# Design review: a nanobody against a Streptomyces DUF952 domain-containing protein

Target, the DUF952 domain-containing protein from Streptomyces: MPEPTPTPDPSLTPTPDPTTPILHLTERVLWDEARARGVYEMSTRGRTLQEEGFVHCSTAAQLPATAATFYADLDDLVVLVIDPALLGVPVRYEAARPGGEEFPHVYGPIPVAAVVEARAWPQA

Starting nanobody (VHH), numbered sequentially rather than by an antibody scheme: EVQLVESGGGLVQPGRSLTLSCAASGFTIGQAKMGWYRQAPGKQRELVAAIAVERTKYADSVKGRFTISRDNAKNSIYLQMNSLRPEDTALYYCAAKFVGEEPLYWGQGTQVTVSS

Structure prediction before any mutation:
């Protein structure tokens, strides 16, 4: 059965494929501490998962705007590439406001094993 | 719906202090860049202070006198204005900017008048 052409309606827009990697921008020092513990429990700019209720993440297309908005003044950043299948906690694509752009939010701790790559931001 | 409601404006004498509040609804302020702008009669609207997570920025004319802060539990930002001067007289606006979006969202403004 052929799929119909999508209609632009935010209530009907499908969520991204849950196997698509999601990205998290963080400070290297926070990633280093997480590797020692086996779990990453931070969110944006050093706010904790407990304080936010979820880890703020991005798709690849979203990452440059996130970096420009929240991290323009920091060096030594890393991008965590996360396999959602390895998380064990819910991922929800949510907007900051109704009708806004949806970003992946991870509702729980991220096991280090779920981070399949950590690379420098910006990349060369 | 995004709403920003400013309060705390008023008439104050030079050298005194005033705190402005901006209550946000329809979004979580931690997910936006927030700011205070002001517009005096006959002048262009200008940035006074901005906050994104914990990063702050101030106009040169207010550095050392004004402080922007955020209270996520109340979904609000504040502007503490110390050592007020007559040139601080303006309509003060709260503003929000979302990642990846062009327009700023504005409140209705609160009037601050610094006069003897």
């Amino acid at each position: 059965m052929p799929e119909p052409t999508p209609t632009p309606d935010p209530s009907l827009t499908p969520t991204p494929d849950p196997t698509t990697p999601i990205l998290h921008l963080t400070e290297r020092v926070l990633w280093d501490e997480a590797r020692a513990r086996g779990v990453y429990e931070m969110s944006t700019r050093g706010r904790t998962l407990q304080e936010e209720g979820f880890v703020h993440c991005s798709t690849a297309a979203q990452l440059p705007a996130t970096a420009a908005t929240f991290y323009a003044d920091l060096d030594d950043l890393v991008v965590l590439v996360i396999d959602p299948a390895l998380l064990g906690v819910p991922v929800r694509y949510e907007a900051a406001r109704p009708g806004g752009e949806e970003f992946p939010h991870v509702y729980g701790p991220i096991p280090v094993a779920a981070v399949v790559e950590a690379r420098a931001w910006p990349q060369a | 719906e995004v709403q920003l409601v400013e309060s705390g404006g008023g008439l104050v004498q030079p050298g005194r202090s005033l705190t402005l509040s901006c209550a946000a609804s329809g979004f979580t302020i931690g997910q936006a860049k927030m700011g205070w702008y002001r517009q005096a009669p006959g002048k262009q609207r200008e940035l006074v202070a901005a906050i994104a997570v914990e990063r702050t920025k101030y106009a040169d004319s207010v550095k050392g006198r004004f402080t922007i802060s955020r209270d996520n539990a109340k979904n609000s930002i504040y502007l503490q204005m110390n050592s007020l001067r007559p040139e601080d007289t303006a309509l003060y606006y709260c503003a929000a900017k979302f990642v990846g979006e062009e327009p700023l969202y504005w409140g209705q403004g609160t009037q601050v008048t610094v006069s003897s």

All structures and changes in binding reported here were computed, not measured.

## 1. E54→W

E54→W, in the binder's CDR2, made predicted binding weaker than that of the starting design, the first reference. The change replaced an acidic side chain with a bulky aromatic one. Neither sequence could be placed reliably on the target, so no contact explained the loss, and E54 stayed.

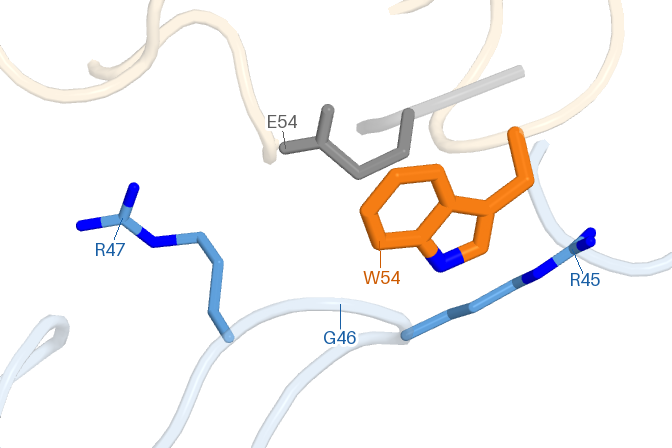
E54→W near target R45, G46 and R47, with the old side chain in gray, the new one in orange and target residues in blue. These views use one predicted model apiece and draw its polar contacts as dashes; the description keeps to bonds found in a majority of the models.

## 2. A32→L/R55→G/E101→W

All told, the A32→L/R55→G/E101→W design was predicted to bind more weakly than the reference. It enlarged a CDR1 side chain and removed a charge from each of CDR2 and CDR3. The binding mode remained uncertain, and the loss could not be assigned to any one change. None was kept.

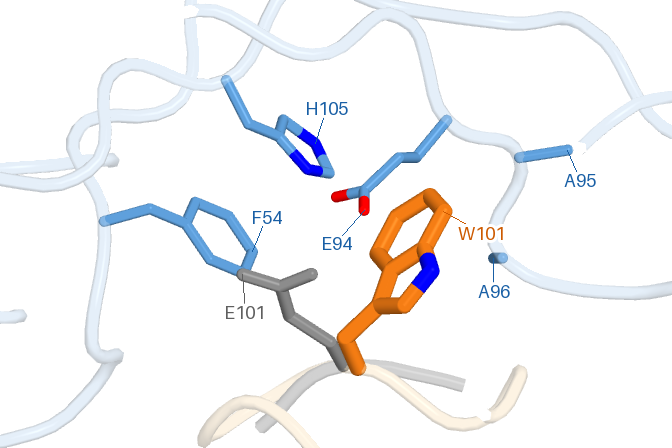
E101→W with target F54, E94, A95, A96 and H105, the old binder overlaid on the new pose.

## 3. G26→A

G26→A, in CDR1, improved predicted affinity for the target. Where the reference had lacked a dependable pose, this design had one, with binder A26 resting against target P98. Alanine offers a methyl group to the proline ring and restricts the backbone more than glycine does, and either effect may have helped. This design became the reference.

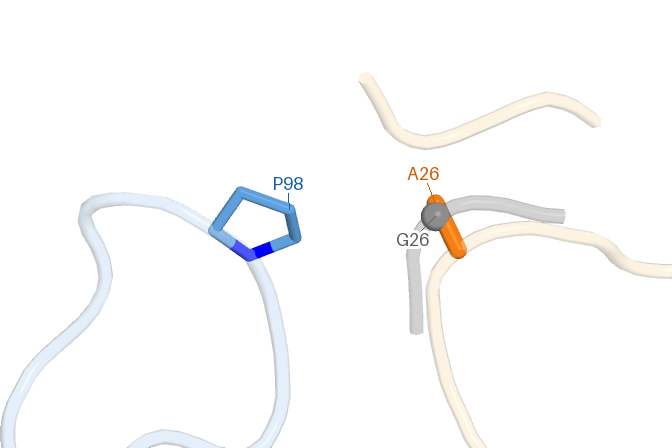
G26→A beside target P98.

## 4. Q31→K

With Q31→K in CDR1, the binder was expected to bind far worse. Binder Q31 had packed against target A96, whereas the lysine design had no reliable placement. A longer, positively charged side chain probably suited this small nonpolar contact poorly, particularly with target R97 next in the chain. Q31 was retained.

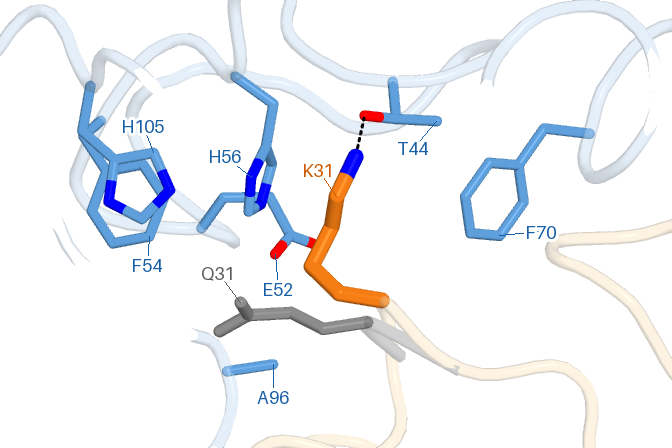
Q31→K with target T44, E52, F54, H56, F70, A96 and H105.

## 5. V53→N

The V53→N design bound more strongly in the prediction. In CDR2, valine had lain against target T44, R45 and F70. Asparagine gave up the T44 contact, kept the packing on R45 and F70, and formed a hydrogen bond to the R45 backbone. The gain plausibly came from giving that backbone a polar partner, which a valine side chain cannot provide. N53 was carried forward.

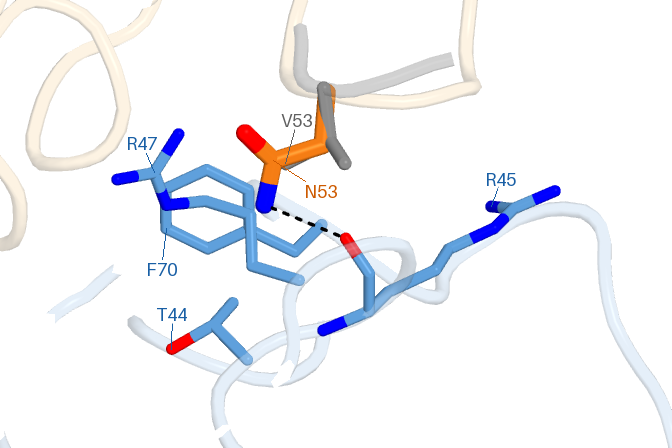
V53→N among target T44, R45, R47 and F70.

## 6. F27→G

F27→G, in CDR1, sent predicted binding sharply downward. The binder's phenylalanine had packed against target R97, and with glycine the complex could no longer be modelled with confidence. Removing the ring presumably cost that packing and may also have loosened the CDR1 loop. The reference was unchanged.

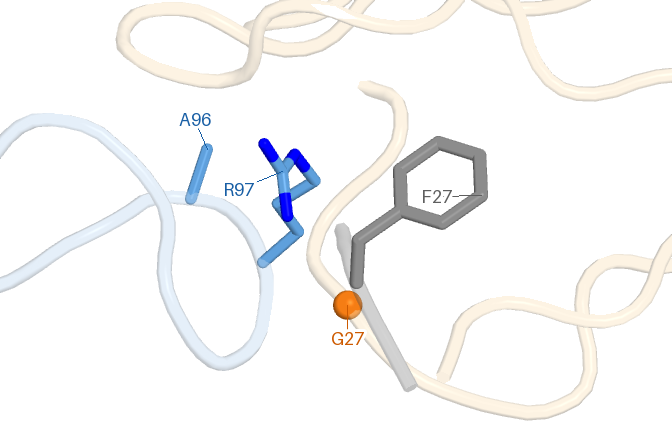
F27→G near target A96 and R97, the variant overlaid on the earlier design's pose.

## 7. F27→N

F27→N made predicted binding much weaker. The reference's contact between binder F27 and target R97 again gave way to an uncertain pose. Since a small polar side chain failed as glycine had, the position appeared to need a large, flat or nonpolar surface for the arginine to lie against. F27 stayed.

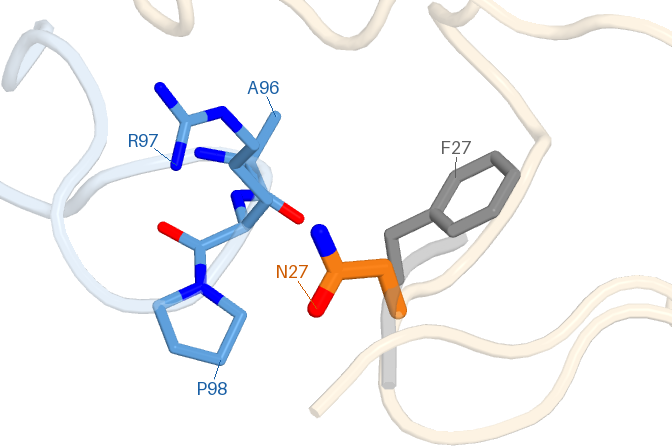
F27→N near target A96, R97 and P98, the variant overlaid on the earlier design's pose.

## 8. A52→K

Overall, the A52→K design was computed to bind far more weakly. Binder A52, in CDR2, had sat against T69 and F70 on a target helix, and no convincing pose emerged with lysine. A site that fitted a methyl group probably had little room for a long, charged side chain. The change was dropped.

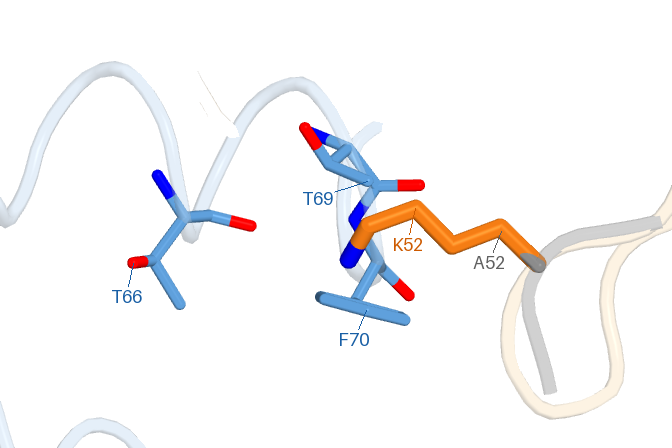
A52→K with target T66, T69 and F70, the variant overlaid on the earlier design's pose.

## 9. G30→S

G30→S, in CDR1, raised modelled affinity. Glycine had only grazed target R47 and F70, while the serine formed a hydrogen bond to target E52. Elsewhere, binder R55 gained a hydrogen bond to the backbone of target T69. A small hydroxyl suits a carboxylate partner, and the benefit may have combined that bond with a better seating of CDR2. This design became the reference.

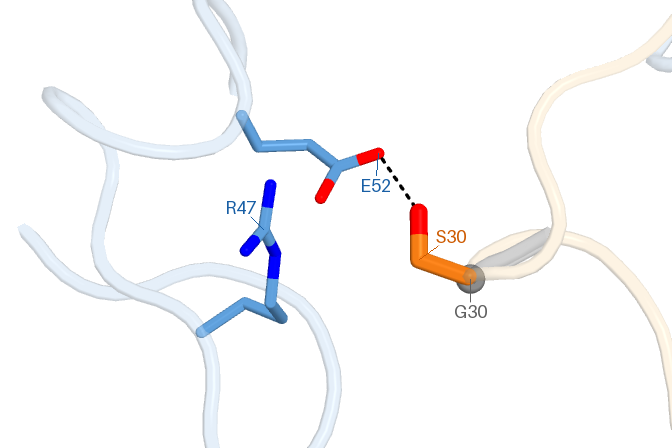
G30→S beside target R47 and E52.

## 10. K33→T/R55→Y/Y105→W

With K33→T/R55→Y/Y105→W in place, the binder was expected to bind better. In CDR1, position 33 only brushed target T69 both before and after. In CDR2, R55 had hydrogen-bonded to the backbone of target A68 and T69 and leaned on D73. Tyrosine exchanged those bonds for packing across target F70, A72 and D73. In CDR3, W105 preserved the packing on target R97 but lost the hydrogen bond that Y105 had made to it.

Broader aromatic contact may have outweighed the lost hydrogen bonds, although no change was tested alone and none could be credited individually. All three were carried forward.

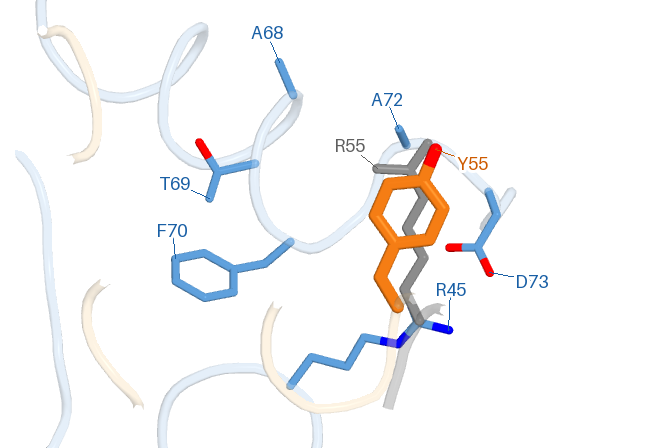
R55→Y with target R45, A68, T69, F70, A72 and D73.

## 11. E54→T

The E54→T design bound less strongly in the prediction. Binder E54 had packed along target R45 and G46, and threonine replaced that packing with a hydrogen bond to R45. The new bond apparently did not compensate for losing the packing, or for losing a negative charge near an arginine-bearing loop. E54 was retained.

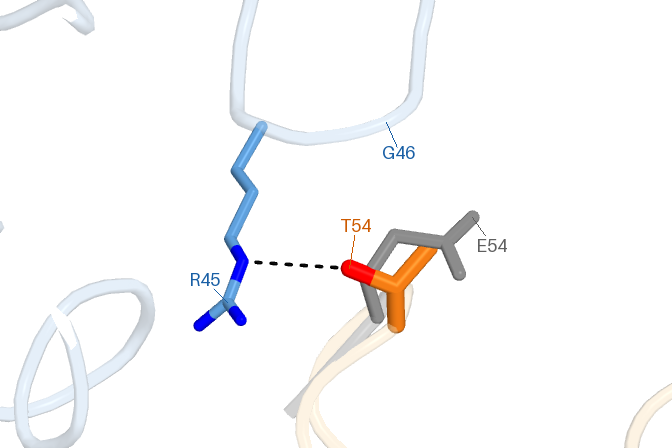
E54→T beside target R45 and G46.

## 12. S30→D

For S30→D, predicted binding fell steeply. Binder S30 had hydrogen-bonded to target E52, and the aspartate design had no trustworthy pose. Aspartate normally cannot donate that bond and would bring a negative charge up to the glutamate, so repulsion was a likely cause. The reference kept S30.

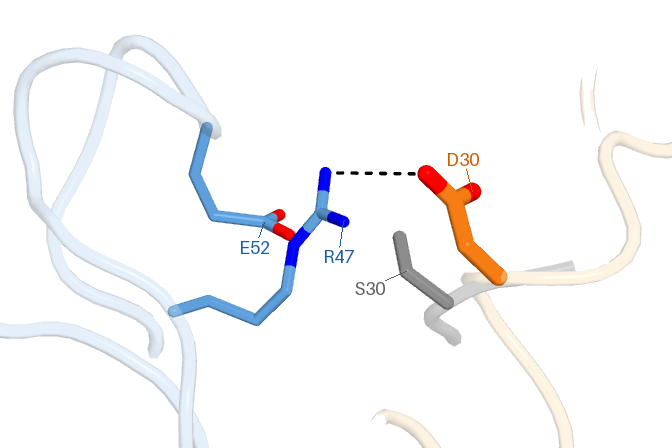
S30→D beside target R47 and E52.

## 13. E54→V

E54→V made computed binding weaker. Valine packed against target R45 and G46 just as glutamate had, so the contacts did not explain the loss. Tryptophan, threonine and valine had all removed the charge at this binder position and all fared worse. That suggested a general attraction between glutamate and the basic target loop, although no salt bridge was modelled. The change was discarded.

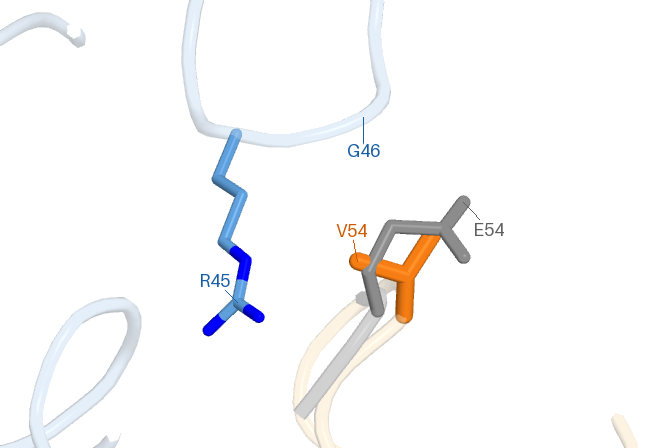
E54→V beside target R45 and G46.

## 14. A52→N

In sum, the A52→N design was predicted to bind far more weakly. Alanine had fitted against target T69 and F70, but asparagine left the binder without a settled pose. Together with the lysine result, this implied that the site tolerated added bulk or polarity poorly, whether or not the side chain was charged. A52 stayed.

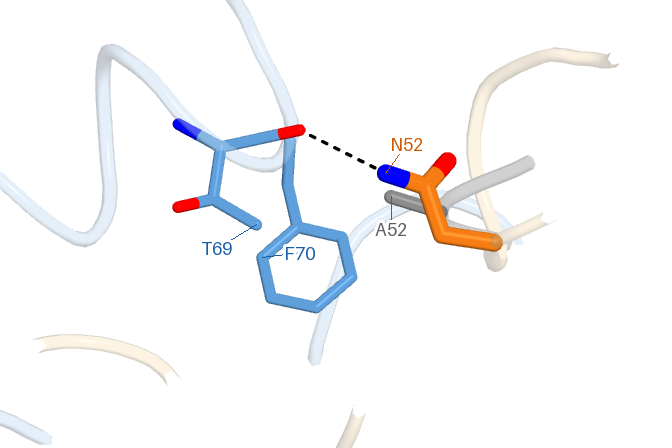
A52→N beside target T69 and F70.

## 15. T33→E

T33→E, in CDR1, improved expected affinity. Glutamate, like threonine, made only a glancing contact with target T69, so its own contacts did not account for the gain. Binder V99 in CDR3, however, picked up packing against target T66. The change may therefore have acted indirectly, by adjusting how CDR3 met the helix. This design became the reference.

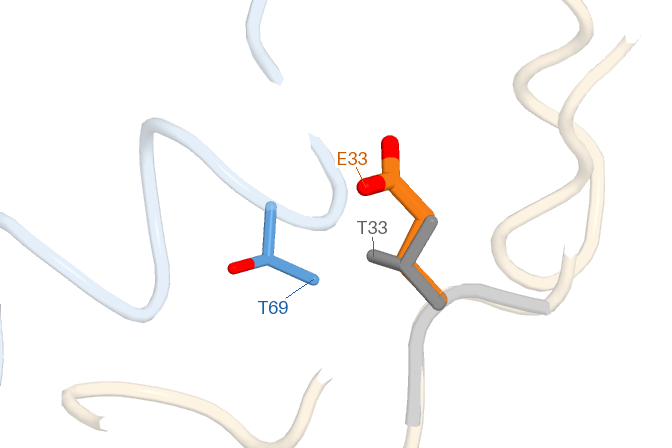
T33→E beside target T69.

## 16. A26→F

With A26→F in place, the binder was predicted to bind much worse. Alanine had rested on target P98, and the phenylalanine design could not be positioned with confidence. Because alanine had outperformed both glycine and phenylalanine, the site seemed to reward a small nonpolar group while lacking room for a ring. A26 was retained.

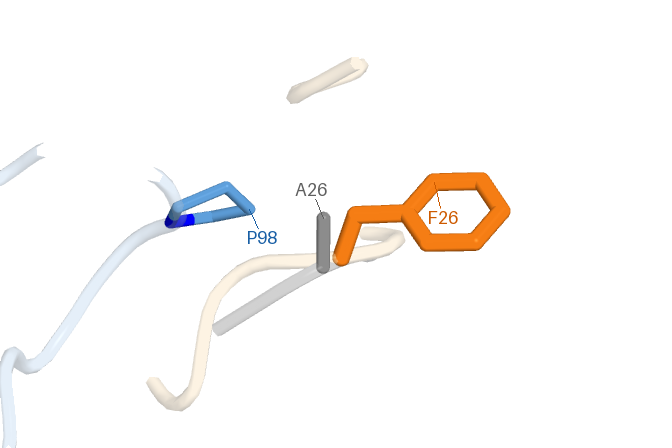
A26→F beside target P98, the variant overlaid on the earlier design's pose.

## 17. E101→W

The E101→W design bound far less strongly in the prediction. Binder E101, in CDR3, had formed a salt bridge with target R97, and no reliable pose remained with tryptophan. Losing the charge pair was the simplest explanation, though the added bulk may have contributed. The result was consistent with design 2, which had included this change among others. The reference was unchanged.

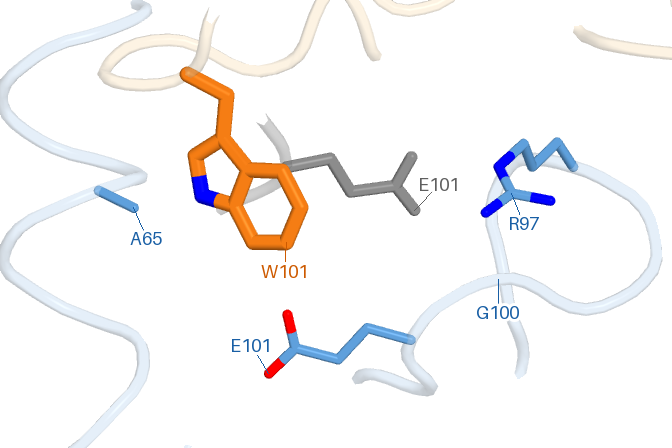
Binder E101→W with target A65, R97, G100 and the target's own E101, the variant overlaid on the earlier design's pose.

## The best design

Design 15 ranked highest overall and was predicted to bind far better than the start, with a confidently modelled interface. It differed from the start by G26→A/G30→S/K33→E/V53→N/R55→Y/Y105→W.

Final sequence: EVQLVESGGGLVQPGRSLTLSCAASAFTISQAEMGWYRQAPGKQRELVAAIANEYTKYADSVKGRFTISRDNAKNSIYLQMNSLRPEDTALYYCAAKFVGEEPLWWGQGTQVTVSS

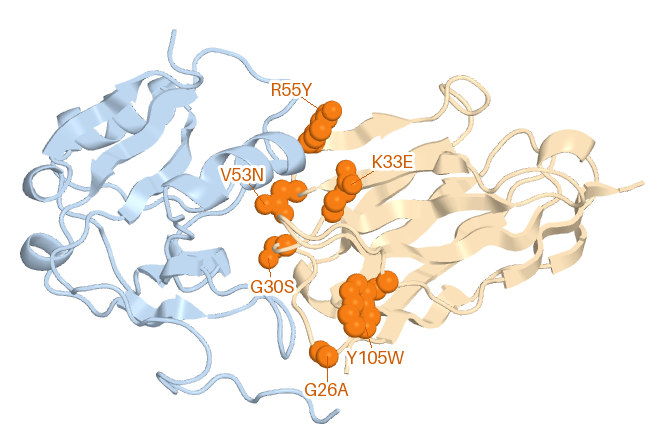
The whole final complex, with the target in pale blue, the binder in pale orange and the side chains that differ from the start as orange spheres.

## What this target wants from a binder

At the target's A96–P98 loop, the predictions favored surrounding R97 with aromatic surface and an opposite charge. Binder F27 packed on that arginine and binder E101 paired with it, and replacing either was very costly. Binder V2, F98 and W105 also lay against it, although their individual contributions were not isolated. On either side, the preferred residues were a small alanine at binder position 26, against target P98, and a neutral glutamine at 31, against target A96.

Along the target's A65–F70 helix and the loop after it, the predictions favored close packing. Binder position 52 did best as alanine, and Y55 covered target F70, A72 and D73 as part of a favorable combined change. Binder V99, which was never varied, spanned target A65, T66, T69, F70 and F103. Glutamate was preferred at binder position 33 despite making little direct contact.

Across target R45–E52, the predictions favored polar partners: asparagine at binder position 53 for the R45 backbone, serine at 30 for target E52, and glutamate at 54 beside target G46.

The predictions argued against a bulky ring at binder position 26, larger polar residues at 52, lysine at 31 and aspartate at 30. They also disfavored removing the ring at 27 or the acidic side chains at 54 and 101.